# Side-chain replacements in an antibody Fv against restriction endonuclease subunit S

The target is a bacterial restriction endonuclease subunit S: MSFNWPEFSIDELKAPTKGAIAMGPFGSRIKAENFVDSGVPVLKGGNLHGAYINDSDCDFLTEEKAEELKSSVVYEGDIVITHRGTIGQVSIVSDESKYPRYVVSQSQLKISLDKTKVNPYYVNYYLRSRLGQYQLLSFASQVGVPAIAKASTSVKQIRVPCPPLSEL

The starting Fv, numbered sequentially along each chain, is: VH: QVQLKESGPDLVQPSQTLSLTCTVSGFSLTGYEDHWVRQPPGKGLEWVGTLFSEGDTDYNSALKSRLSISRDTSKNQVFLKLSSLETEDTAMYYCTRFVLGKLKPSYTIYWGQGTSVTVSS VL: DIQMTQTTSSLSASLGDRVTFSCRASQDIMAEVNWYQQKPDGTVKLLIFYANNLASGVPSRFSGSGSGTDYSLTIANLEQEDFATYFCQQDLIDSSTFGSGTKLEIK

This is the structural model for those sequences.
């Protein structure tokens, strides 16, 4: 069923900051010695099974490494998707999250939205819906593992029907 | 059909600023990126930088301190500014536009014909 | 940055031949590789995107393959217009890089 609300692309709804849409760091930027027992948690595919991130069992990076990777850092209200492997995963960093920030891994992509334009929880819900998933997975390809080709650019094209007056 | 044409001076002096314009004609869609690529004489292609549709940029680390890429959407133009020119900046400069297709993973990258720039005292 | 290596700078071949170009990435680029043809007059066009997808208008005698760090472009039944220089490009991260190119020359 199509929505009667005006539609906006993710490109139009993203935060006005540089790197609002960004993939996790390239694998060579994180080495085994950068993992520590406590620090800045890492979000991987295993953390993205539900609508909200699951941070009960995370690997951690040093504070110094997380600062080097600041373009891949997510905060409350940011949406995280998987662009390689289990494509279709979409989870939001909620106000119930245990940590103030997370680093997304190489197979993940962050979406930071402009909260003056849209409720991020609504966009998270929409991207998990049948119509949102259809758009997200329309760019899927498989050379080896399933993947969204040109993930950052493809995600920007997704159109979201946005109620002008409703938070939900 | 999208077409790109680079224009600007063909001869500039060291320490000056190179200013190039890429004029884009034809249909443009959301989900596109504009790039500058250069090729020094007798050498391969070197990525210079990217300007995303939302205005964000990413620059070749070797050029980043001297490089600015911007756009005038009303004129369908993309600009390259490279300051503190060196003779090693002599190259053919190309602009390109990446455009994402509508069905299954498909995309097109349009290339301009290139414009030759010589940096010489 | 990710380095793209094309170790062969030139190849010689005859009309009708089959040739294969190789490209190696310094690390796994997850099939985010494009192949380009540059004609002697400097014109460049996309041949293959995302490792093995044929770009629009490109003849079916062109094909791409590979995964991980190793990728290839193959041209079957070489024609006169195929004598050009071929570049690979990684497109996984924003700071894109090209291989040094392989020139295909007529034998």

All structures here are computer models of the complex, and the binding outcomes drawn from them are predicted rather than measured.

## Heavy-chain S53T

The starting Fv has no reliable placement on the target, so heavy-chain Ser53 in CDR-H2 has no assignable contacts. With threonine, predicted binding is essentially unchanged. The extra methyl group leaves the placement unresolved, and serine stays.

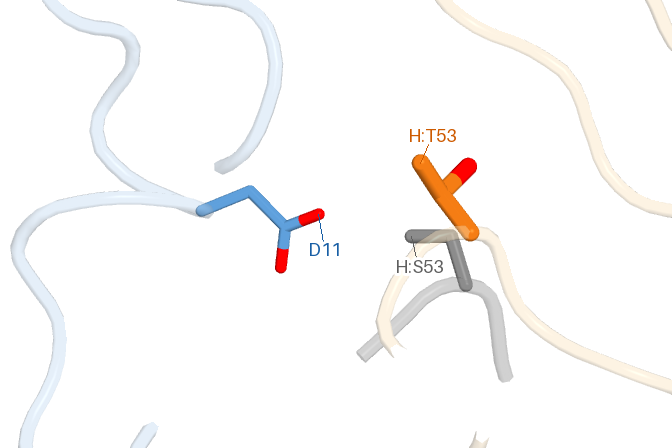
Heavy-chain S53T beside target Asp11, with the old side chain in gray, the new one in orange and the target in blue. In every panel, a dashed line is a polar contact in that particular model; only those that persist from model to model count as bonds in the text.

## Heavy-chain P105W

Tryptophan replaces heavy-chain Pro105 in CDR-H3, whose contacts are likewise unknown. The predicted effect is negative. The complex remains too uncertain to show why, and the parent keeps proline.

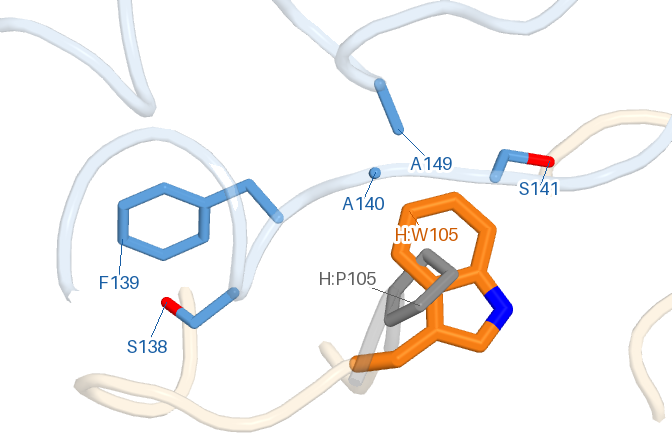
Heavy-chain P105W with target Ser138, Phe139, Ala140, Ser141 and Ala149.

## Heavy-chain L100I

Heavy-chain Leu100, another CDR-H3 residue without defined partners, becomes isoleucine. This design is a better predicted binder and becomes the parent. The Fv now has a credible placement, with Ile100 against target Phe139, Thr153, Ser154 and Gln157. Branching closer to the backbone may help shape the loop for this helical surface.

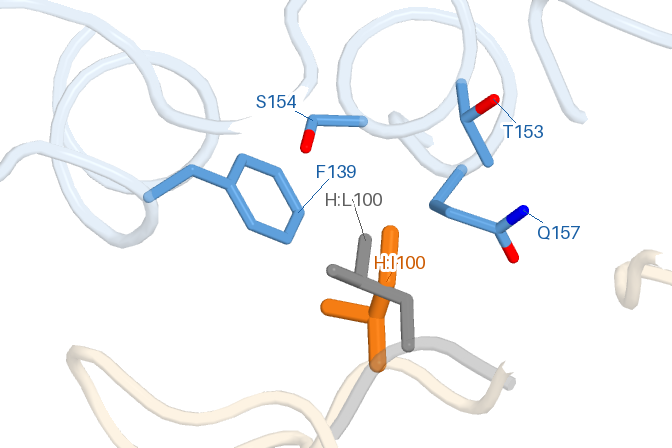
Heavy-chain L100I with target Phe139, Thr153, Ser154 and Gln157.

## Heavy-chain G31N

In CDR-H1, heavy-chain Gly31 hydrogen-bonds through its backbone to target Gln157. With asparagine there, predicted affinity rises sharply, and the replacement is carried forward.

Asn31 rests against target Gln157, which now bonds to the backbone of heavy-chain Ile100 instead. Ile100 and light-chain Glu32 gain contact with target Lys150. Meanwhile, Ile100 leaves target Thr153 and Ser154, and heavy-chain Phe98 also leaves Thr153. The benefit may therefore come from a wider resettling of the interface as well as from the new side chain.

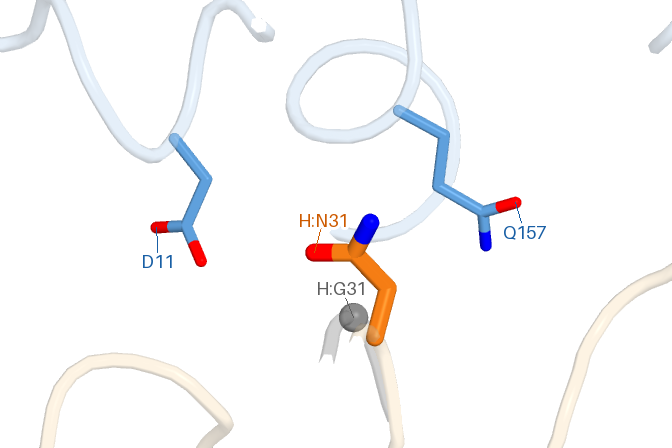
Heavy-chain G31N with target Asp11 and Gln157.

## Heavy-chain P105L

Heavy-chain Pro105, now lying against target Phe139 and Ala140, is replaced by leucine. The calculation favors this design, making it the parent. Leu105 keeps Phe139 and trades Ala140 for target Ala149. Light-chain Asn53 gains a hydrogen bond to target Ser141, while heavy-chain Ile100 loses target Lys150. A medium-sized aliphatic group seems to suit this nonpolar patch. Tryptophan may have been too bulky, although it was tried in a different parent.

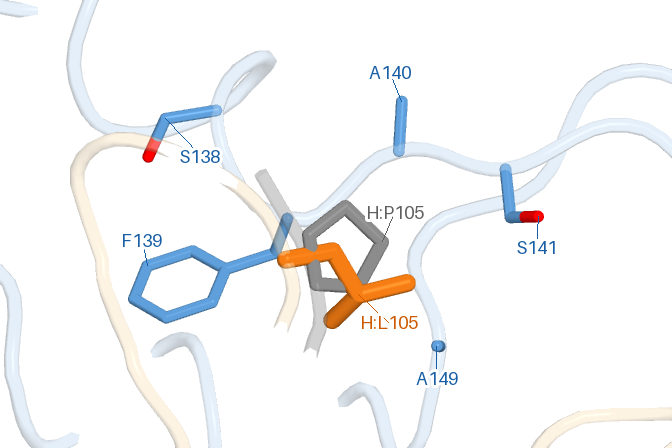
Heavy-chain P105L with target Ser138, Phe139, Ala140, Ser141 and Ala149.

## Heavy-chain K102M

Heavy-chain Lys102 in CDR-H3 touches target Phe139 and Gln157, hydrogen-bonds to the latter's backbone, and uses its own backbone to bond to target Ser138. Methionine makes little difference to the prediction, so lysine stays.

Met102 retains the packing and the Ser138 bond and adds target Gln135. The bond to Gln157 disappears, as does the contact between heavy-chain Asp56 and target Lys18. The gains and losses plausibly cancel.

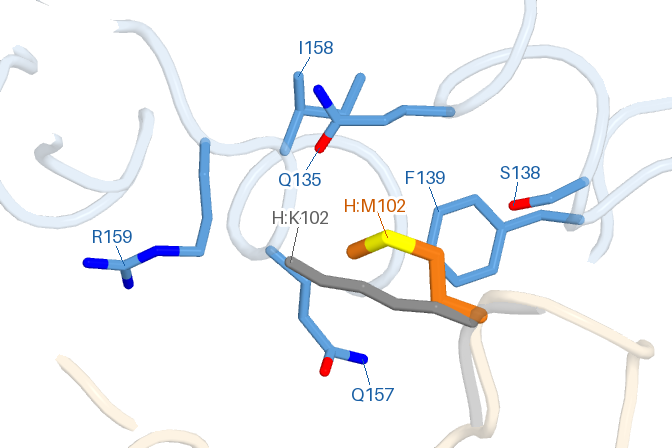
Heavy-chain K102M with target Gln135, Ser138, Phe139 and Gln157 through Arg159.

## Light-chain M30H

Light-chain Met30 in CDR-L1 nestles against target Phe26, Arg84 and Gln106, with a backbone hydrogen bond to Arg84. Histidine gives a far poorer predicted binder and is dropped. The Fv no longer docks reliably, perhaps because a rigid, polar ring cannot follow the surface that flexible methionine covers.

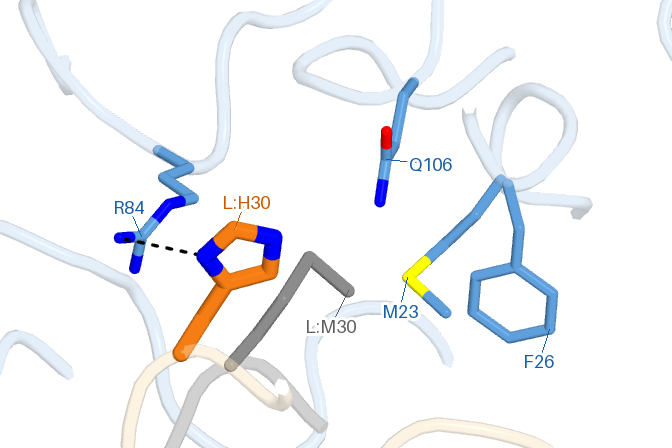
Light-chain M30H with target Met23, Phe26, Arg84 and Gln106.

## Heavy-chain F98P

Proline replaces heavy-chain Phe98, a CDR-H3 residue that leans on target Lys150. Predicted affinity falls steeply, and the parent stands. No dependable complex emerges. Proline removes both the aromatic ring and a backbone NH, so lost packing and a distorted loop are both possible causes.

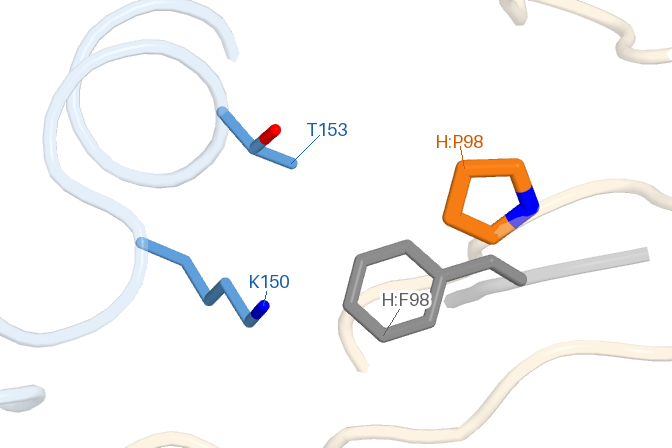
Heavy-chain F98P with target Lys150 and Thr153.

## Heavy-chain I100F

In the parent, heavy-chain Ile100 touches target Phe139 and bonds through its backbone to target Gln157. Phenylalanine is strongly disfavored by the calculation and is not kept.

Phe100 gives up both interactions and lies against target Lys150 and Thr153. Heavy-chain Lys102 also loses its Phe139 contact and both hydrogen bonds. Heavy-chain Asn31 gains a bond to Gln157 and heavy-chain Leu103 reaches target Gln135, apparently without compensating. The larger ring probably pushes CDR-H3 out of position.

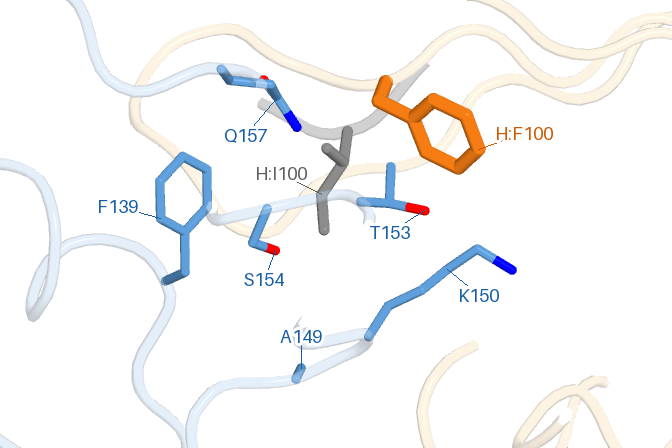
Heavy-chain I100F with target Phe139, Lys150, Thr153 and Gln157.

## Heavy-chain Y107D

Heavy-chain Tyr107 in CDR-H3 sits against target Lys150. Replacing it with aspartate has a large negative predicted effect, so tyrosine stays. The Fv's placement becomes uncertain. Although aspartate could in principle pair with lysine, this position seems to need a broad ring against the lysine side chain.

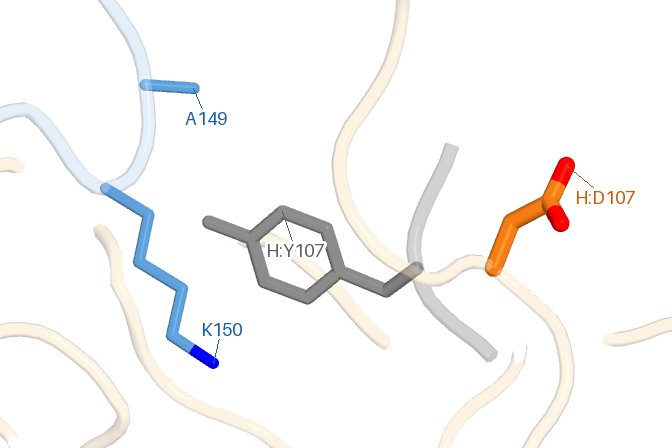
Heavy-chain Y107D with target Ala149 and Lys150.

## Light-chain Y50L

Light-chain Tyr50 in CDR-L2 covers target Ser141, Val143 and Ala149. The leucine design is a much poorer predicted binder and is set aside. It has no trustworthy docking, suggesting that a shorter, branched side chain cannot span this patch as the flat ring does.

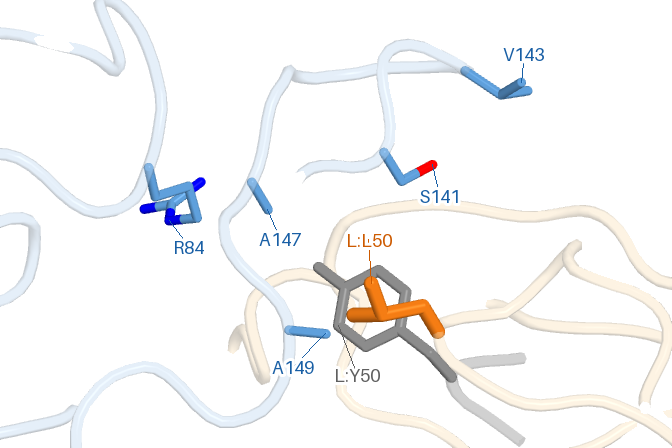
Light-chain Y50L with target Arg84, Ser141, Val143, Ala147 and Ala149.

## Heavy-chain I100W

Tryptophan replaces heavy-chain Ile100, which contacts target Phe139 and bonds to target Gln157. Predicted affinity falls a long way, and isoleucine remains. The model cannot place the Fv with confidence. Together with the phenylalanine result, this suggests too little room for an aromatic group.

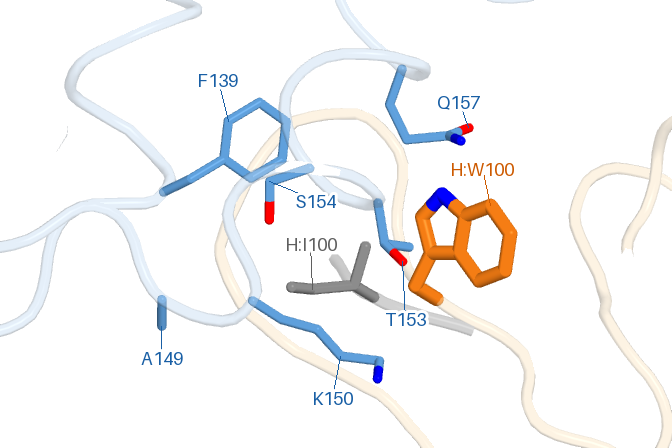
Heavy-chain I100W with target Phe139, Lys150, Thr153 and Gln157.

## Heavy-chain F52R

Heavy-chain Phe52 in CDR-H2 only grazes target Lys156. Arginine is about neutral in the calculation and is not adopted. Arg52 brings its positive charge near that of target Lys150. There was little packing to lose, and any repulsion seems to be tolerated.

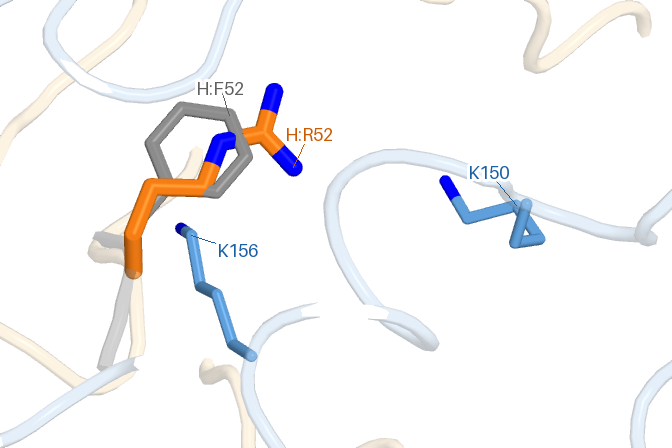
Heavy-chain F52R with target Lys150 and Lys156.

## Light-chain Y50M

Light-chain Tyr50, lying across target Ser141, Val143 and Ala149, becomes methionine. The predicted effect is negative, though milder than with leucine, and tyrosine is retained.

Met50 keeps Ser141 and Ala149 but misses Val143. Heavy-chain Asp56 also loses target Lys18, and heavy-chain Ile100 loses its bond to target Gln157. Methionine's reach and flexibility may let it stand in for part of the ring.

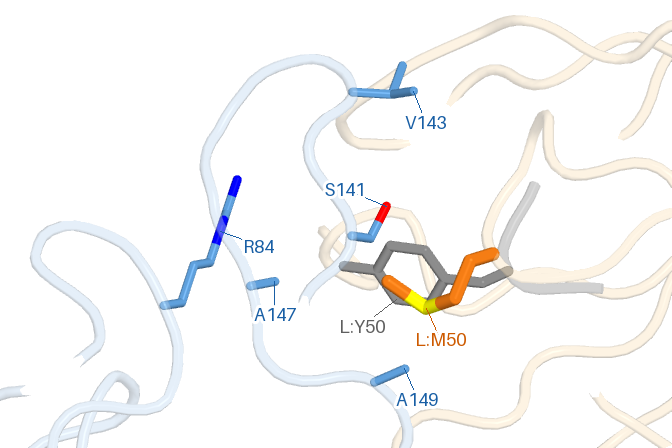
Light-chain Y50M with target Arg84, Ser141, Val143, Ala147 and Ala149.

## Heavy-chain I100L

Heavy-chain Ile100, with its contact to target Phe139 and backbone bond to target Gln157, reverts to leucine. The calculation disfavors the reversal, so the parent is unchanged.

Leu100 touches target Phe139, Thr153, Ser154 and Gln157, while heavy-chain Leu103 gains target Gln135 and light-chain Ala31 gains target Val143. However, the backbone bonds from heavy-chain positions 100 and 102 disappear, and heavy-chain Asn31 and Asp56 lose their packing. Isoleucine's shape probably supports those bonds, which seem to be worth more than the added contact.

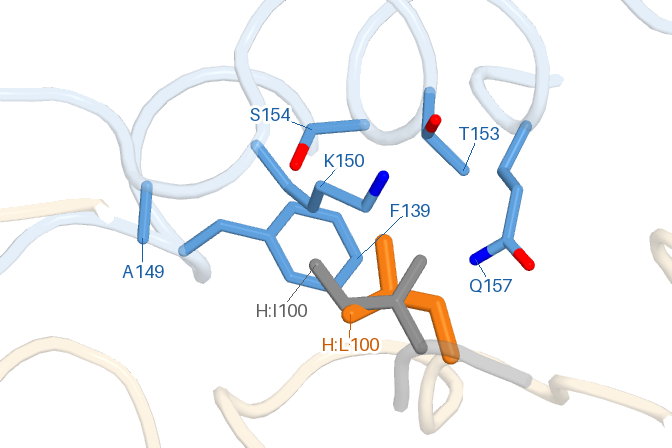
Heavy-chain I100L with target Phe139, Thr153, Ser154 and Gln157.

## Heavy-chain Y107L

Leucine takes the place of heavy-chain Tyr107, which rests on target Lys150. Predicted affinity falls sharply, and the design is discarded. Leu107 makes no consistent target contact. Heavy-chain Phe98 also loses Lys150, heavy-chain Asp56 loses target Lys18, and heavy-chain Ile100 loses its bond to target Gln157. Hydrophobicity alone appears insufficient here, and the tyrosine may also brace the loop.

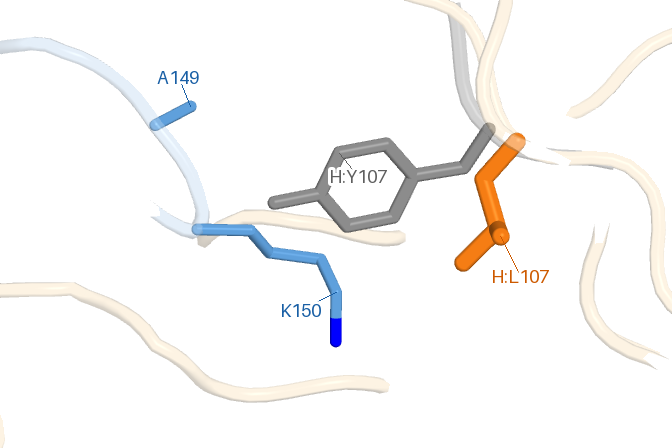
Heavy-chain Y107L with target Ala149 and Lys150.

## Heavy-chain G31N, L100I and P105L together

The best design carries these three replacements and is a far better predicted binder than the start, with a confidently modeled interface.

Its sequence is: VH: QVQLKESGPDLVQPSQTLSLTCTVSGFSLTNYEDHWVRQPPGKGLEWVGTLFSEGDTDYNSALKSRLSISRDTSKNQVFLKLSSLETEDTAMYYCTRFVIGKLKLSYTIYWGQGTSVTVSS VL: DIQMTQTTSSLSASLGDRVTFSCRASQDIMAEVNWYQQKPDGTVKLLIFYANNLASGVPSRFSGSGSGTDYSLTIANLEQEDFATYFCQQDLIDSSTFGSGTKLEIK

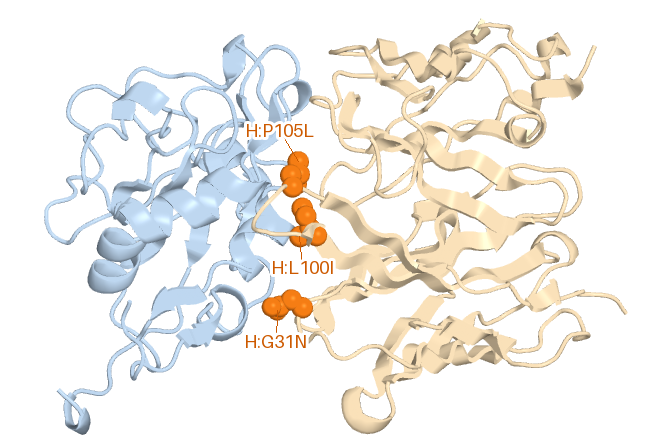
The whole final complex, with the target in pale blue, the Fv in pale orange and the side chains from heavy-chain G31N, L100I and P105L as orange spheres.

The predictions favor a CDR-H3 that fits closely around target Phe139 and Gln157. On the heavy chain, that means isoleucine at 100, leucine at 105 and intact backbone hydrogen bonds from 100 and 102, with Asn31 of CDR-H1 alongside. Position 102 accepts either lysine or methionine.

Around target Lys150, the models favor the aromatic rings of heavy-chain Phe98 and Tyr107. Light-chain Asp91 adds a salt bridge to that lysine and light-chain Glu32 bonds to its backbone, though neither was varied. Elsewhere, the predictions prefer light-chain Tyr50 across target Ser141, Val143 and Ala149, and flexible light-chain Met30 against target Phe26, which light-chain Leu92 and Ile93 also touch.

The calculations argue against aromatic bulk or leucine at heavy-chain 100, proline at heavy-chain 98, histidine at light-chain 30 and, in the starting background, tryptophan at heavy-chain 105. They also disfavor every nonaromatic replacement tried for the two tyrosines. Throughout, predicted binding seems to depend more on side-chain shape and preserved backbone bonds than on simply touching more of the target.